# Side-chain swaps in an antibody Fv against Dmd

Target, Dmd: MKTKKEIKEQRKELKDSATSVSLVKKGDKRIASPSRICSLCGQQLSGMNYTKGKALSKVNHFHLQYSKYIYFDICADINNCYKNLRKRGEMD

Starting antibody Fv: VH: QVQLVQSGAEVKKPGASVKVSCKASGYTFIFSVINWMRQAPGQGLEWMGWIVPFFGSPTYADKFQGRVTFTLDTSISTAYMELSRLRSDDTAVYYCARSDSRFLLLDYWGQGTLVTVSS VL: DVVMTQSPLSLPVTLGQPASISCRSSQSLVNSNGKNMLHWYLQKPGQSPQLLIYLASNRFSGVPDRFSGSGSGTDFTLKISRVEAEDVGVYYCMQAEELPFTFGQGTKLEIK

Backbone model:
């Protein structure tokens, strides 16, 4: 069972250790993958743009780049992480 | 302290598969990348690929694509490497090693698992 | 694939004397942030490799200061100022700039 303190600390560690942090707004079509998922809560962050067949951001998120080949994504709004983890039974 | 402990030595016939485990302890498993390397007897090191513990996203070196599978069981902090359709030239010591995400340095290595493929 | 070429491949050294190992890559290892993505490992007899130097010049925790790394771009050097008996083993450079990551052939350091 995860706590709010643990999620806050994990988000801070992920952001602080990243080489770059980008805020990606809902609706952004300039993302490379329709399969972005929040590393902390499992929220689907992107999907296909049905009319264009290209990737589209579905949820405001941070894209955390670490190196050329390693990145993580997390929900921009930590409260979304709390809500999703509670729905999964992984948080109080 | 960080520790990576691998499963024991294996002897296999050509055409079989092998699955090597790598159990991690002493750090937060989900923040590190698990790399797999091998070393044939008397030879140098060869990178096989990696897996990121968050949601299990593997990357394979092209040479192994189609024959190797990396998986995870995050509930027990364990990574697995399965190599199929074994050939005699797959005889090697297989290593897991932890890396960071930024510099991709291999700071802690497992003890190695000897896989011998012989008729 | 990036080819990593080490020299020498065999390095007999007298105890207490310096040793130098060269590593050359077939392309630049400088990443977009100006870091040299080149690491050095030592594999002592019968052991797993261990990290010595990362990003060309940084000593990993617990590595004695007699080990130093230098170079940039495509040419890198590992130096041992005074070789000790525990330094015996095979030294590998590894590039981590381009997939697949690749190692040099190894340099076997021996006490003569």
């Amino acid at each position: 069972m995860k706590t709010k303190k643990e999620i806050k600390e994990q988000r801070k560690e992920l952001k602080d250790s990243a080489t770059s942090v980008s805020l990606v707004k809902k609706g952004d079509k300039r993302i490379a993958s329709p399969s972005r998922i929040c590393s902390l809560c499992g929220q689907q962050l992107s999907g296909m743009n049905y009319t264009k067949g290209k990737a589209l951001s579905k949820v405001n998120h941070f894209h955390l780049q670490y190196s050329k080949y390693i990145y993580f994504d997390i929900c921009a709004d930590i409260n979304n992480c709390y809500k999703n983890l509670r729905k999964r039974g992984e948080m109080d | 302290q960080v520790q990576l402990v691998q499963s024991g030595a294996e002897v296999k016939k050509p055409g079989a598969s092998v699955k090597v485990s790598c159990k991690a302890s002493g750090y937060t498993f989900i923040f590190s990348v698990i790399n797999w390397m091998r070393q044939a007897p008397g030879q140098g090191l060869e990178w096989m690929g990696w897996i990121v513990p968050f949601f299990g996203s593997p990357t394979y070196a092209d040479k192994f694509q189609g024959r190797v599978t990396f998986t995870l069981d995050t509930s027990i902090s364990t990574a697995y490497m399965e190599l199929s359709r074994l050939r005699s030239d797959d005889t090697a010591v297989y290593y897991c090693a932890r890396s960071d995400s930024r510099f991709l340095l291999l700071d802690y290595w497992g003890q190695g698992t000897l896989v011998t493929v012989s008729s | 694939d990036v080819v990593m070429t080490q020299s020498p491949l065999s390095l007999p050294v007298t105890l207490g004397q310096p040793a130098s190992i060269s590593c050359r890559s077939s392309q630049s290892l400088v990443n977009s942030n100006g870091k040299n993505m080149l690491h050095w490992y030592l594999q002592k007899p019968g052991q797993s490799p261990q990290l010595l130097i990362y990003l060309a010049s940084n000593r990993f925790s617990g590595v004695p200061d007699r080990f130093s790394g230098s170079g940039s771009g495509t040419d890198f050097t590992l130096k041992i100022s005074r070789v000790e008996a525990e330094d015996v083993g095979v030294y590998y450079c590894m590039q981590a700039e381009e997939l697949p990551f690749t190692f040099g052939q190894g340099t076997k350091l021996e006490i003569k």

Residues are numbered sequentially along each chain shown. The site on Dmd includes a helical face (Q10, E13, L14, S17), the adjoining A18 and T19, and a loop bearing S39 and L40. Strand residues Y66, S67, I70 and F72 flank another target loop, which presents K68 and Y69.

Structures and effects on binding are all computed here, and none is measured. Each mutant is made from, and compared with, the working design, meaning the best so far.

## 1. Heavy-chain F54I

Heavy-chain F54, in CDR-H2, rests against target S39 and L40. What happens when isoleucine replaces the ring?

Result: Predicted binding is essentially unchanged, and F54 stays. Isoleucine meets target L14, S39 and F72, apparently trading one hydrophobic contact for others of similar worth.

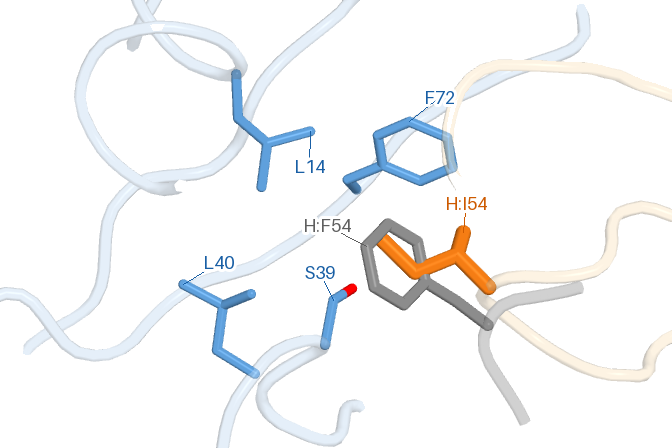
Heavy-chain F54I, with the old side chain gray, the new one orange, and target L14, S39, L40 and F72 blue. In every panel, a dashed line is a polar contact in that particular model; the text follows the consensus of the predictions, so the two can differ.

## 2. Light-chain E98D

In CDR-L3, light-chain E98 forms a salt bridge with target K68 and a hydrogen bond with target Y69. How does a shorter acid fare?

Result: It scores level with the working design and is not kept. Aspartate retains the salt bridge but loses the hydrogen bond, which may therefore contribute little.

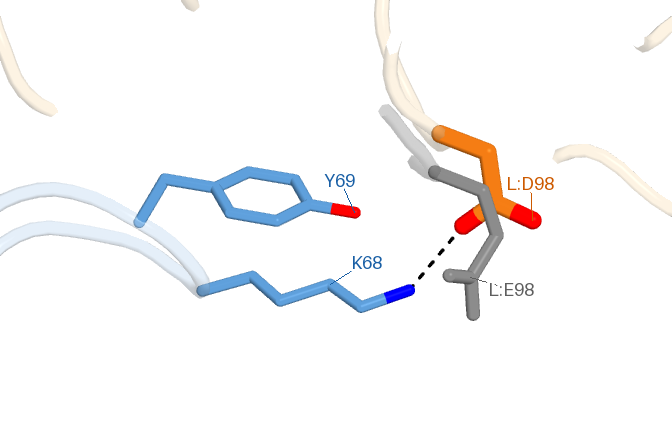
Light-chain E98D beside target K68 and Y69.

## 3. Heavy-chain V52I

Heavy-chain V52, in CDR-H2, lies against target F72. What does an extra carbon do?

Result: Predicted affinity holds steady, so valine remains. Isoleucine contacts the same ring.

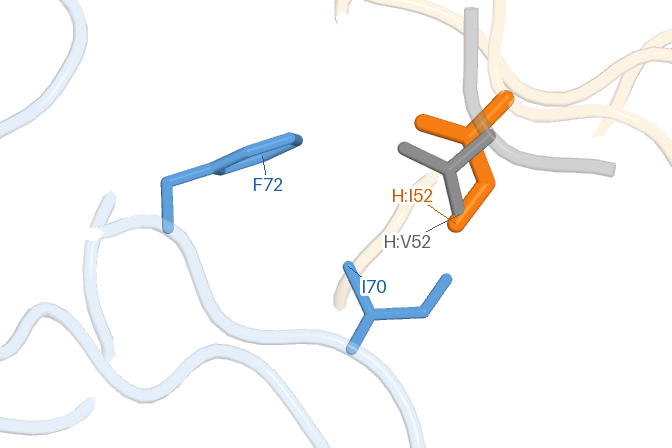
Heavy-chain V52I with target I70 and F72.

## 4. Heavy-chain V33L

Heavy-chain V33, in CDR-H1, only grazes target I70. How does the longer leucine compare?

Result: The prediction is about even, and V33 stays. Leucine makes fuller contact with target I70, to no evident benefit.

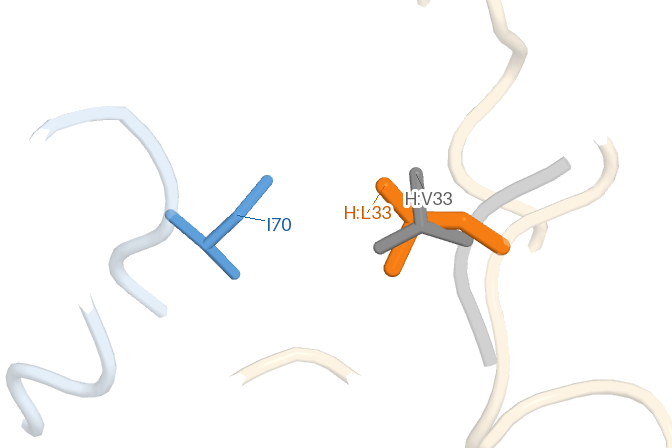
Heavy-chain V33L next to target I70.

## 5. Heavy-chain S32R and F54L

Heavy-chain S32, in CDR-H1, has no lasting target contact, while F54 touches target S39 and L40. What follows from swapping both?

Result: The mutant comes out ahead in the prediction and becomes the working design. Heavy-chain L54 settles against target L14 and F72, plausible partners for an aliphatic side chain. The arginine makes no stable contact but could act indirectly, so neither swap can take sole credit.

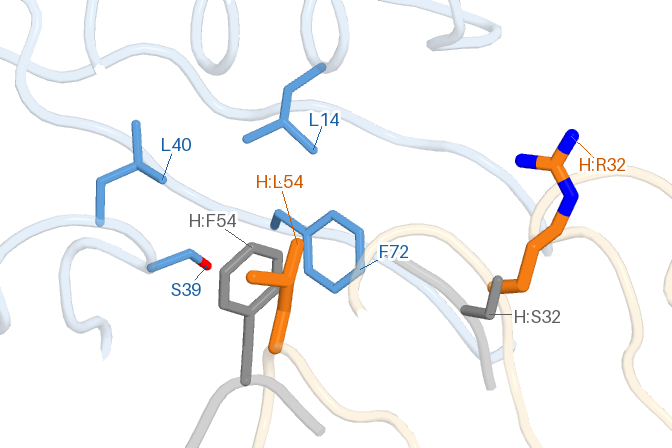
Heavy-chain S32R and F54L with target L14, S39, L40 and F72.

## 6. Heavy-chain L54M

Heavy-chain L54 now touches target L14 and F72. What does flexible methionine do there?

Result: Predicted binding is about the same, and leucine stays. Methionine contacts target S39 and F72, suggesting that this patch accepts several nonpolar shapes.

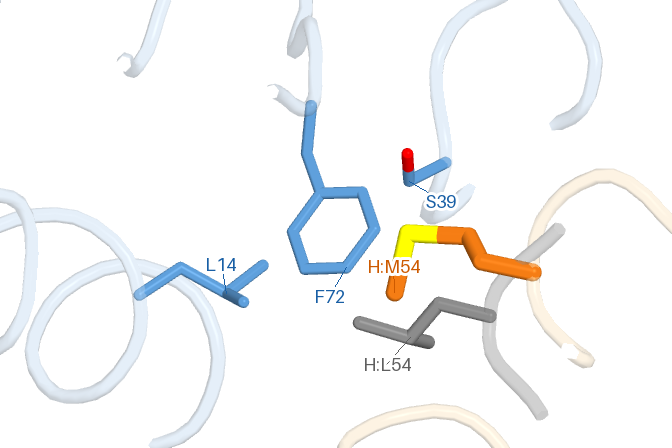
Heavy-chain L54M among target L14, S39 and F72.

## 7. Heavy-chain F103G

Heavy-chain F103, in CDR-H3, makes no persistent contact with Dmd. What if glycine takes its place?

Result: The mutant scores far below the working design and is dropped. No reliable bound structure emerges, and direct contacts do not explain the loss. The ring may support the loop's shape, or glycine may make the backbone too mobile.

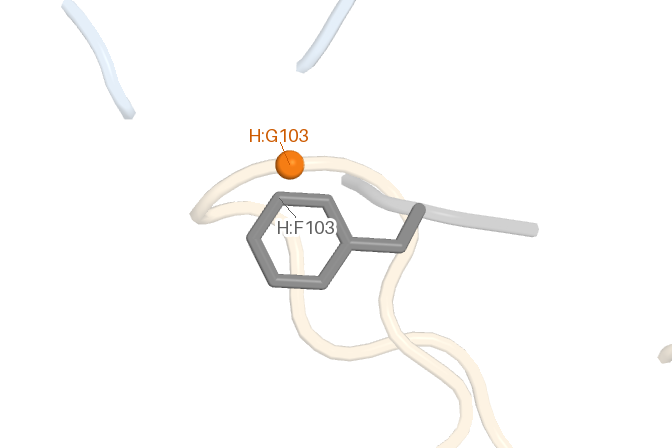
Heavy-chain F103G, with no target residue near enough to draw.

## 8. Light-chain N33L and E97M

Light-chain N33, in CDR-L1, brushes target T19, and light-chain E97, in CDR-L3, skims target K68 and Y69. What if both become nonpolar?

Result: Predicted affinity hardly moves, and neither swap is kept. Leucine leans on target T19, methionine remains peripheral, and heavy-chain R102 gains a hydrogen bond to the backbone of target S17. These additions seem to bring little net benefit.

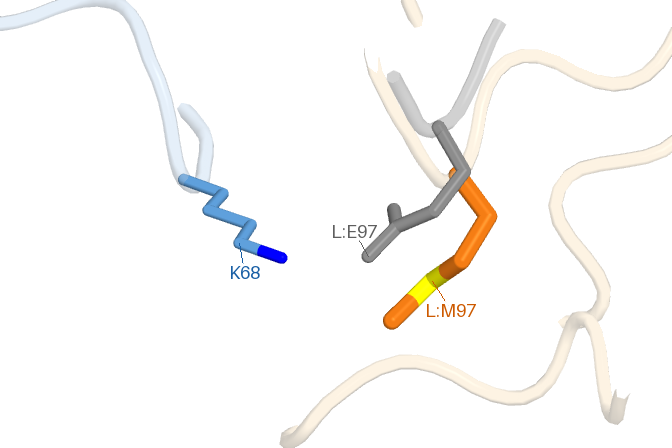
Light-chain E97M near target K68.

## 9. Heavy-chain V52M

Heavy-chain V52 touches target F72. How does a longer, unbranched side chain perform?

Result: The swap is computed to be neutral and is set aside. Methionine reaches target I70 as well as F72, but heavy-chain F55 loses contact with target Y71 and F72, possibly cancelling the gain.

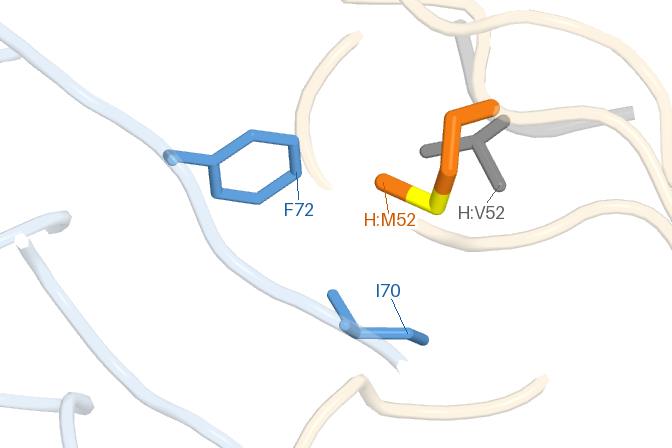
Heavy-chain V52M with target I70 and F72.

## 10. Heavy-chain L54R and R102E

Heavy-chain L54 contacts target L14 and F72, while heavy-chain R102, in CDR-H3, lies along target T19 and Y66. What comes of adding one charge and reversing another?

Result: Predicted binding is greatly reduced, and the pair is rejected. The complex cannot be modelled with confidence. Placing arginine on a hydrophobic patch could be costly, as could the charge reversal, but their effects cannot be separated.

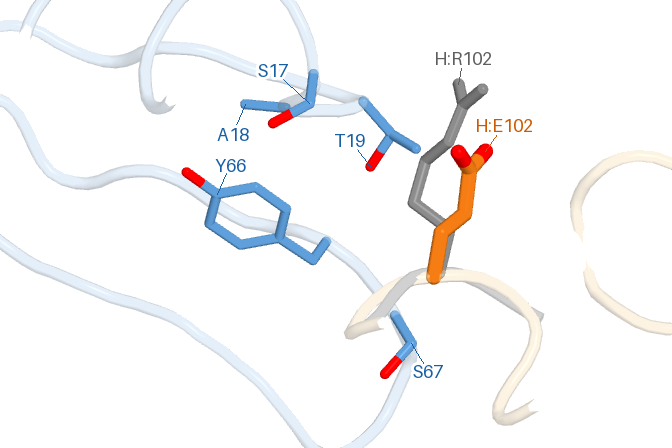
Heavy-chain R102E with target S17, A18, T19, Y66 and S67.

## 11. Heavy-chain S101W

Heavy-chain S101, in CDR-H3, touches target Y66 and I70 and has a backbone hydrogen bond to target S67. What does bulky tryptophan do here?

Result: Predicted affinity increases, and W101 joins the working design. It preserves those contacts and extends to target L14 and F72, although heavy-chain F31 loses its contact with that leucine. The rings probably cover hydrophobic surface that serine leaves open.

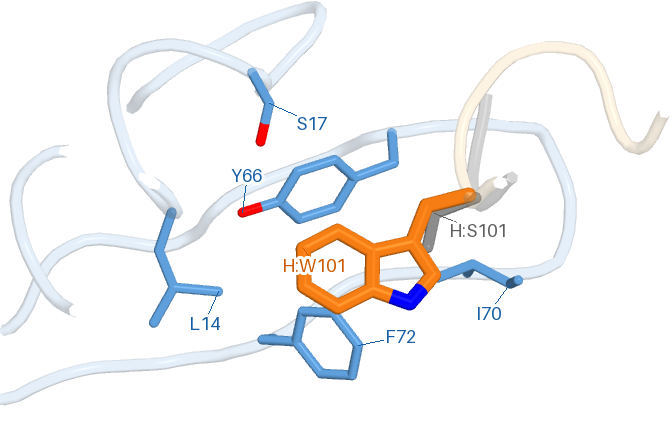
Heavy-chain S101W amid target L14, S17, Y66, I70 and F72.

## 12. Heavy-chain L54Y and light-chain E98I

Heavy-chain L54 now sits against target S39 and F72. Light-chain E98 pairs with target K68 and hydrogen-bonds to Y69. How do tyrosine and isoleucine fare in their places?

Result: The mutant comes out behind in the prediction and is discarded. Tyrosine hydrogen-bonds to target Q10 and contacts L14, S39 and F72. Isoleucine gives up both polar interactions, while target Y69 gains a backbone hydrogen bond with light-chain E97 and contact with light-chain F101. The lost salt bridge or an awkward fit of tyrosine could be responsible.

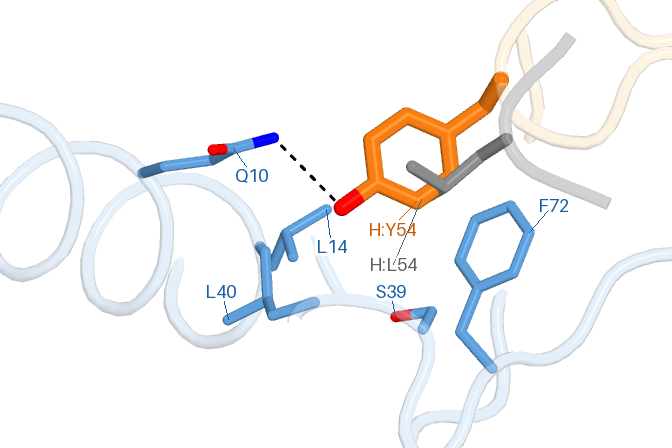
Heavy-chain L54Y with target Q10, L14, S39, L40 and F72.

## 13. Heavy-chain V52L and light-chain E97Y

Heavy-chain V52 meets target F72, and light-chain E97 lightly touches target K68 and Y69. What does enlarging both do?

Result: Predicted binding is effectively unchanged, so neither is adopted. Leucine adds target I70 and tyrosine stays marginal. Heavy-chain F55 gains contact with target S39, while light-chain E98 loses its hydrogen bond to target Y69, perhaps an even exchange.

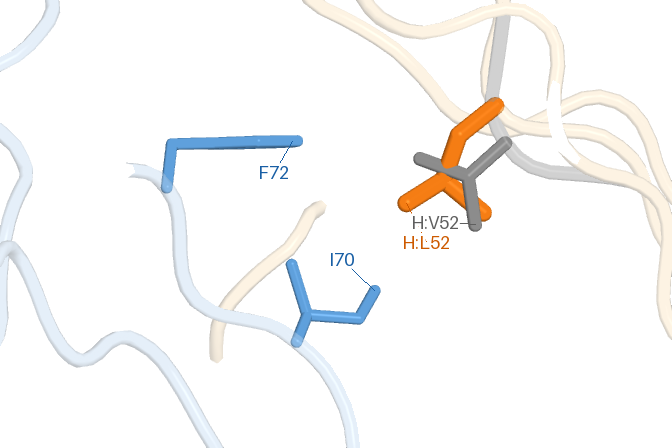
Heavy-chain V52L beside target I70 and F72.

## 14. Heavy-chain F55T and W101F

Heavy-chain F55, in CDR-H2, now only grazes target F72. Heavy-chain W101 contacts target L14, Y66, I70 and F72, with a backbone hydrogen bond to S67. What happens when both shrink?

Result: The pair is computed to be favorable and enters the working design. Threonine rests on target F72, and phenylalanine keeps all of tryptophan's partners except target L14. Heavy-chain F31 regains that leucine, and heavy-chain I30 reaches target Q10. Smaller side chains may let CDR-H1 settle against the helix, though neither swap is tested alone.

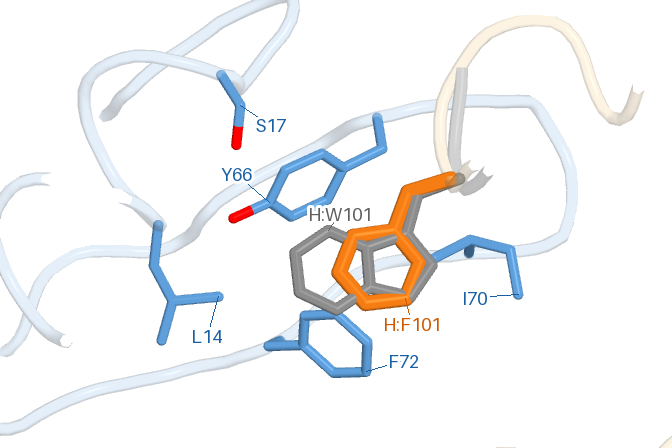
Heavy-chain W101F amid target L14, S17, Y66, I70 and F72.

## 15. Heavy-chain V52I and light-chain E97L

Heavy-chain V52 still contacts target F72, and light-chain E97 scarcely reaches target K68 and Y69. How do these aliphatic replacements compare?

Result: The mutant scores about level and is not retained. Isoleucine adds target I70, while leucine seems too peripheral to matter.

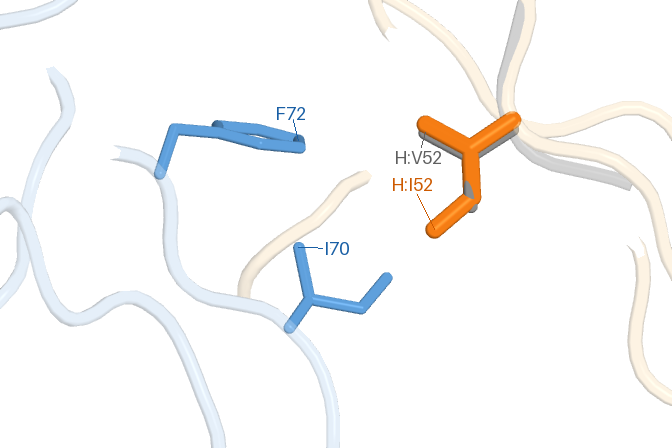
Heavy-chain V52I near target I70 and F72.

## 16. Heavy-chain V52I

With heavy-chain V52 against target F72, what does isoleucine alone do in the current working design?

Result: Predicted affinity stays much the same, and valine remains. Isoleucine touches target I70 and F72, and heavy-chain L104 also reaches target I70. Valine apparently supplies enough packing already.

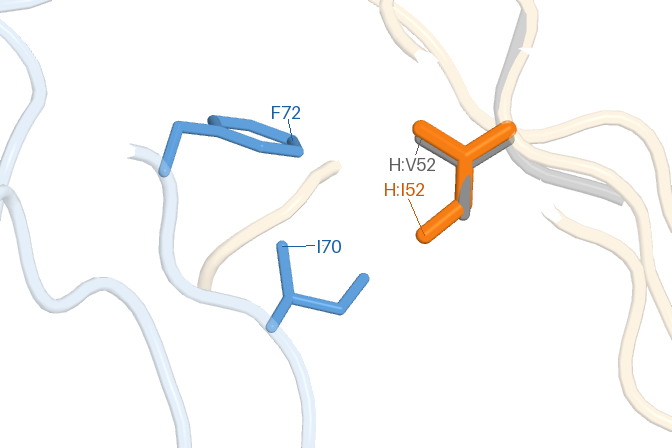
Heavy-chain V52I alongside target I70 and F72.

## 17. Light-chain E98I and L99F

Light-chain E98 has its salt bridge to target K68 and hydrogen bond to Y69. Light-chain L99 lies against that tyrosine and makes a backbone hydrogen bond to it. What do isoleucine and phenylalanine change?

Result: The prediction is roughly a tie, and the working design stands. The acid's interactions disappear, while phenylalanine preserves leucine's. Light-chain E97 gains a backbone hydrogen bond to target K68, and light-chain F101 meets target Y69, possibly compensating. This casts some suspicion on heavy-chain L54Y in mutant 12, although the backgrounds differ.

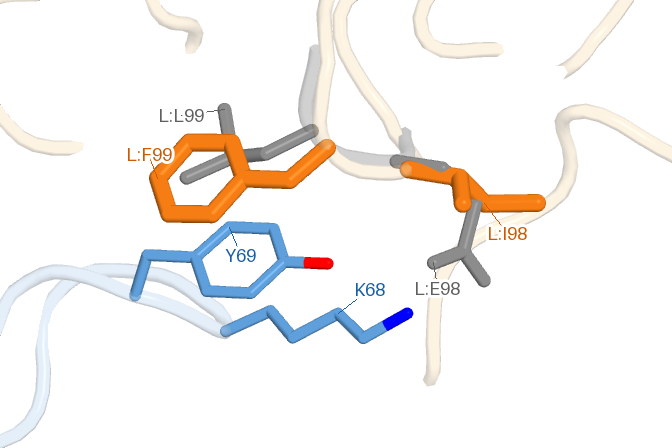
Light-chain E98I and L99F with target K68 and Y69.

## The final design

Mutant 14 is the best overall and scores far above the start in predicted binding. It carries heavy-chain S32R, F54L, F55T and S101F, with the light chain unchanged.

Final sequence: VH: QVQLVQSGAEVKKPGASVKVSCKASGYTFIFRVINWMRQAPGQGLEWMGWIVPLTGSPTYADKFQGRVTFTLDTSISTAYMELSRLRSDDTAVYYCARSDFRFLLLDYWGQGTLVTVSS VL: DVVMTQSPLSLPVTLGQPASISCRSSQSLVNSNGKNMLHWYLQKPGQSPQLLIYLASNRFSGVPDRFSGSGSGTDFTLKISRVEAEDVGVYYCMQAEELPFTFGQGTKLEIK

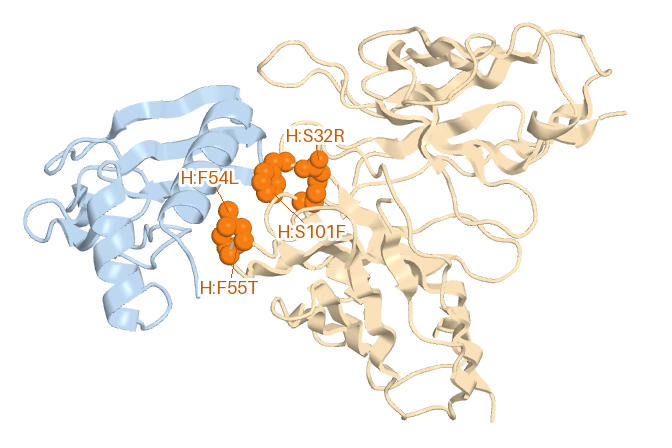
The final complex, with Dmd pale blue, the Fv pale orange, and side chains that differ from the start as orange spheres.

## What Dmd wants from a binder

The predictions favor hydrophobic coverage of target L14, Y66, I70 and F72. The clearest preference is for an aromatic side chain at heavy-chain 101, where the backbone also bonds to target S67. A medium nonpolar residue suits heavy-chain 54, and valine suffices at 52. Heavy-chain R32 and T55 are supported only as members of paired swaps.

Around this core, heavy-chain I30 and F31 meet the target helix, and heavy-chain W50 covers target Y69 and I70, though none of the three is varied. Light-chain E98 and L99 engage the target's K68 and Y69 loop, but the acid appears replaceable, at least alongside light-chain L99F.

Extra bulk at heavy-chain 33 or 52, or hydrophobic residues at light-chain 97, bring no evident predicted gain. The predictions disfavor heavy-chain L54Y combined with light-chain E98I, and strongly disfavor heavy-chain L54R combined with R102E. They also weigh heavily against glycine at heavy-chain 103, where phenylalanine seems to matter without steadily touching the target.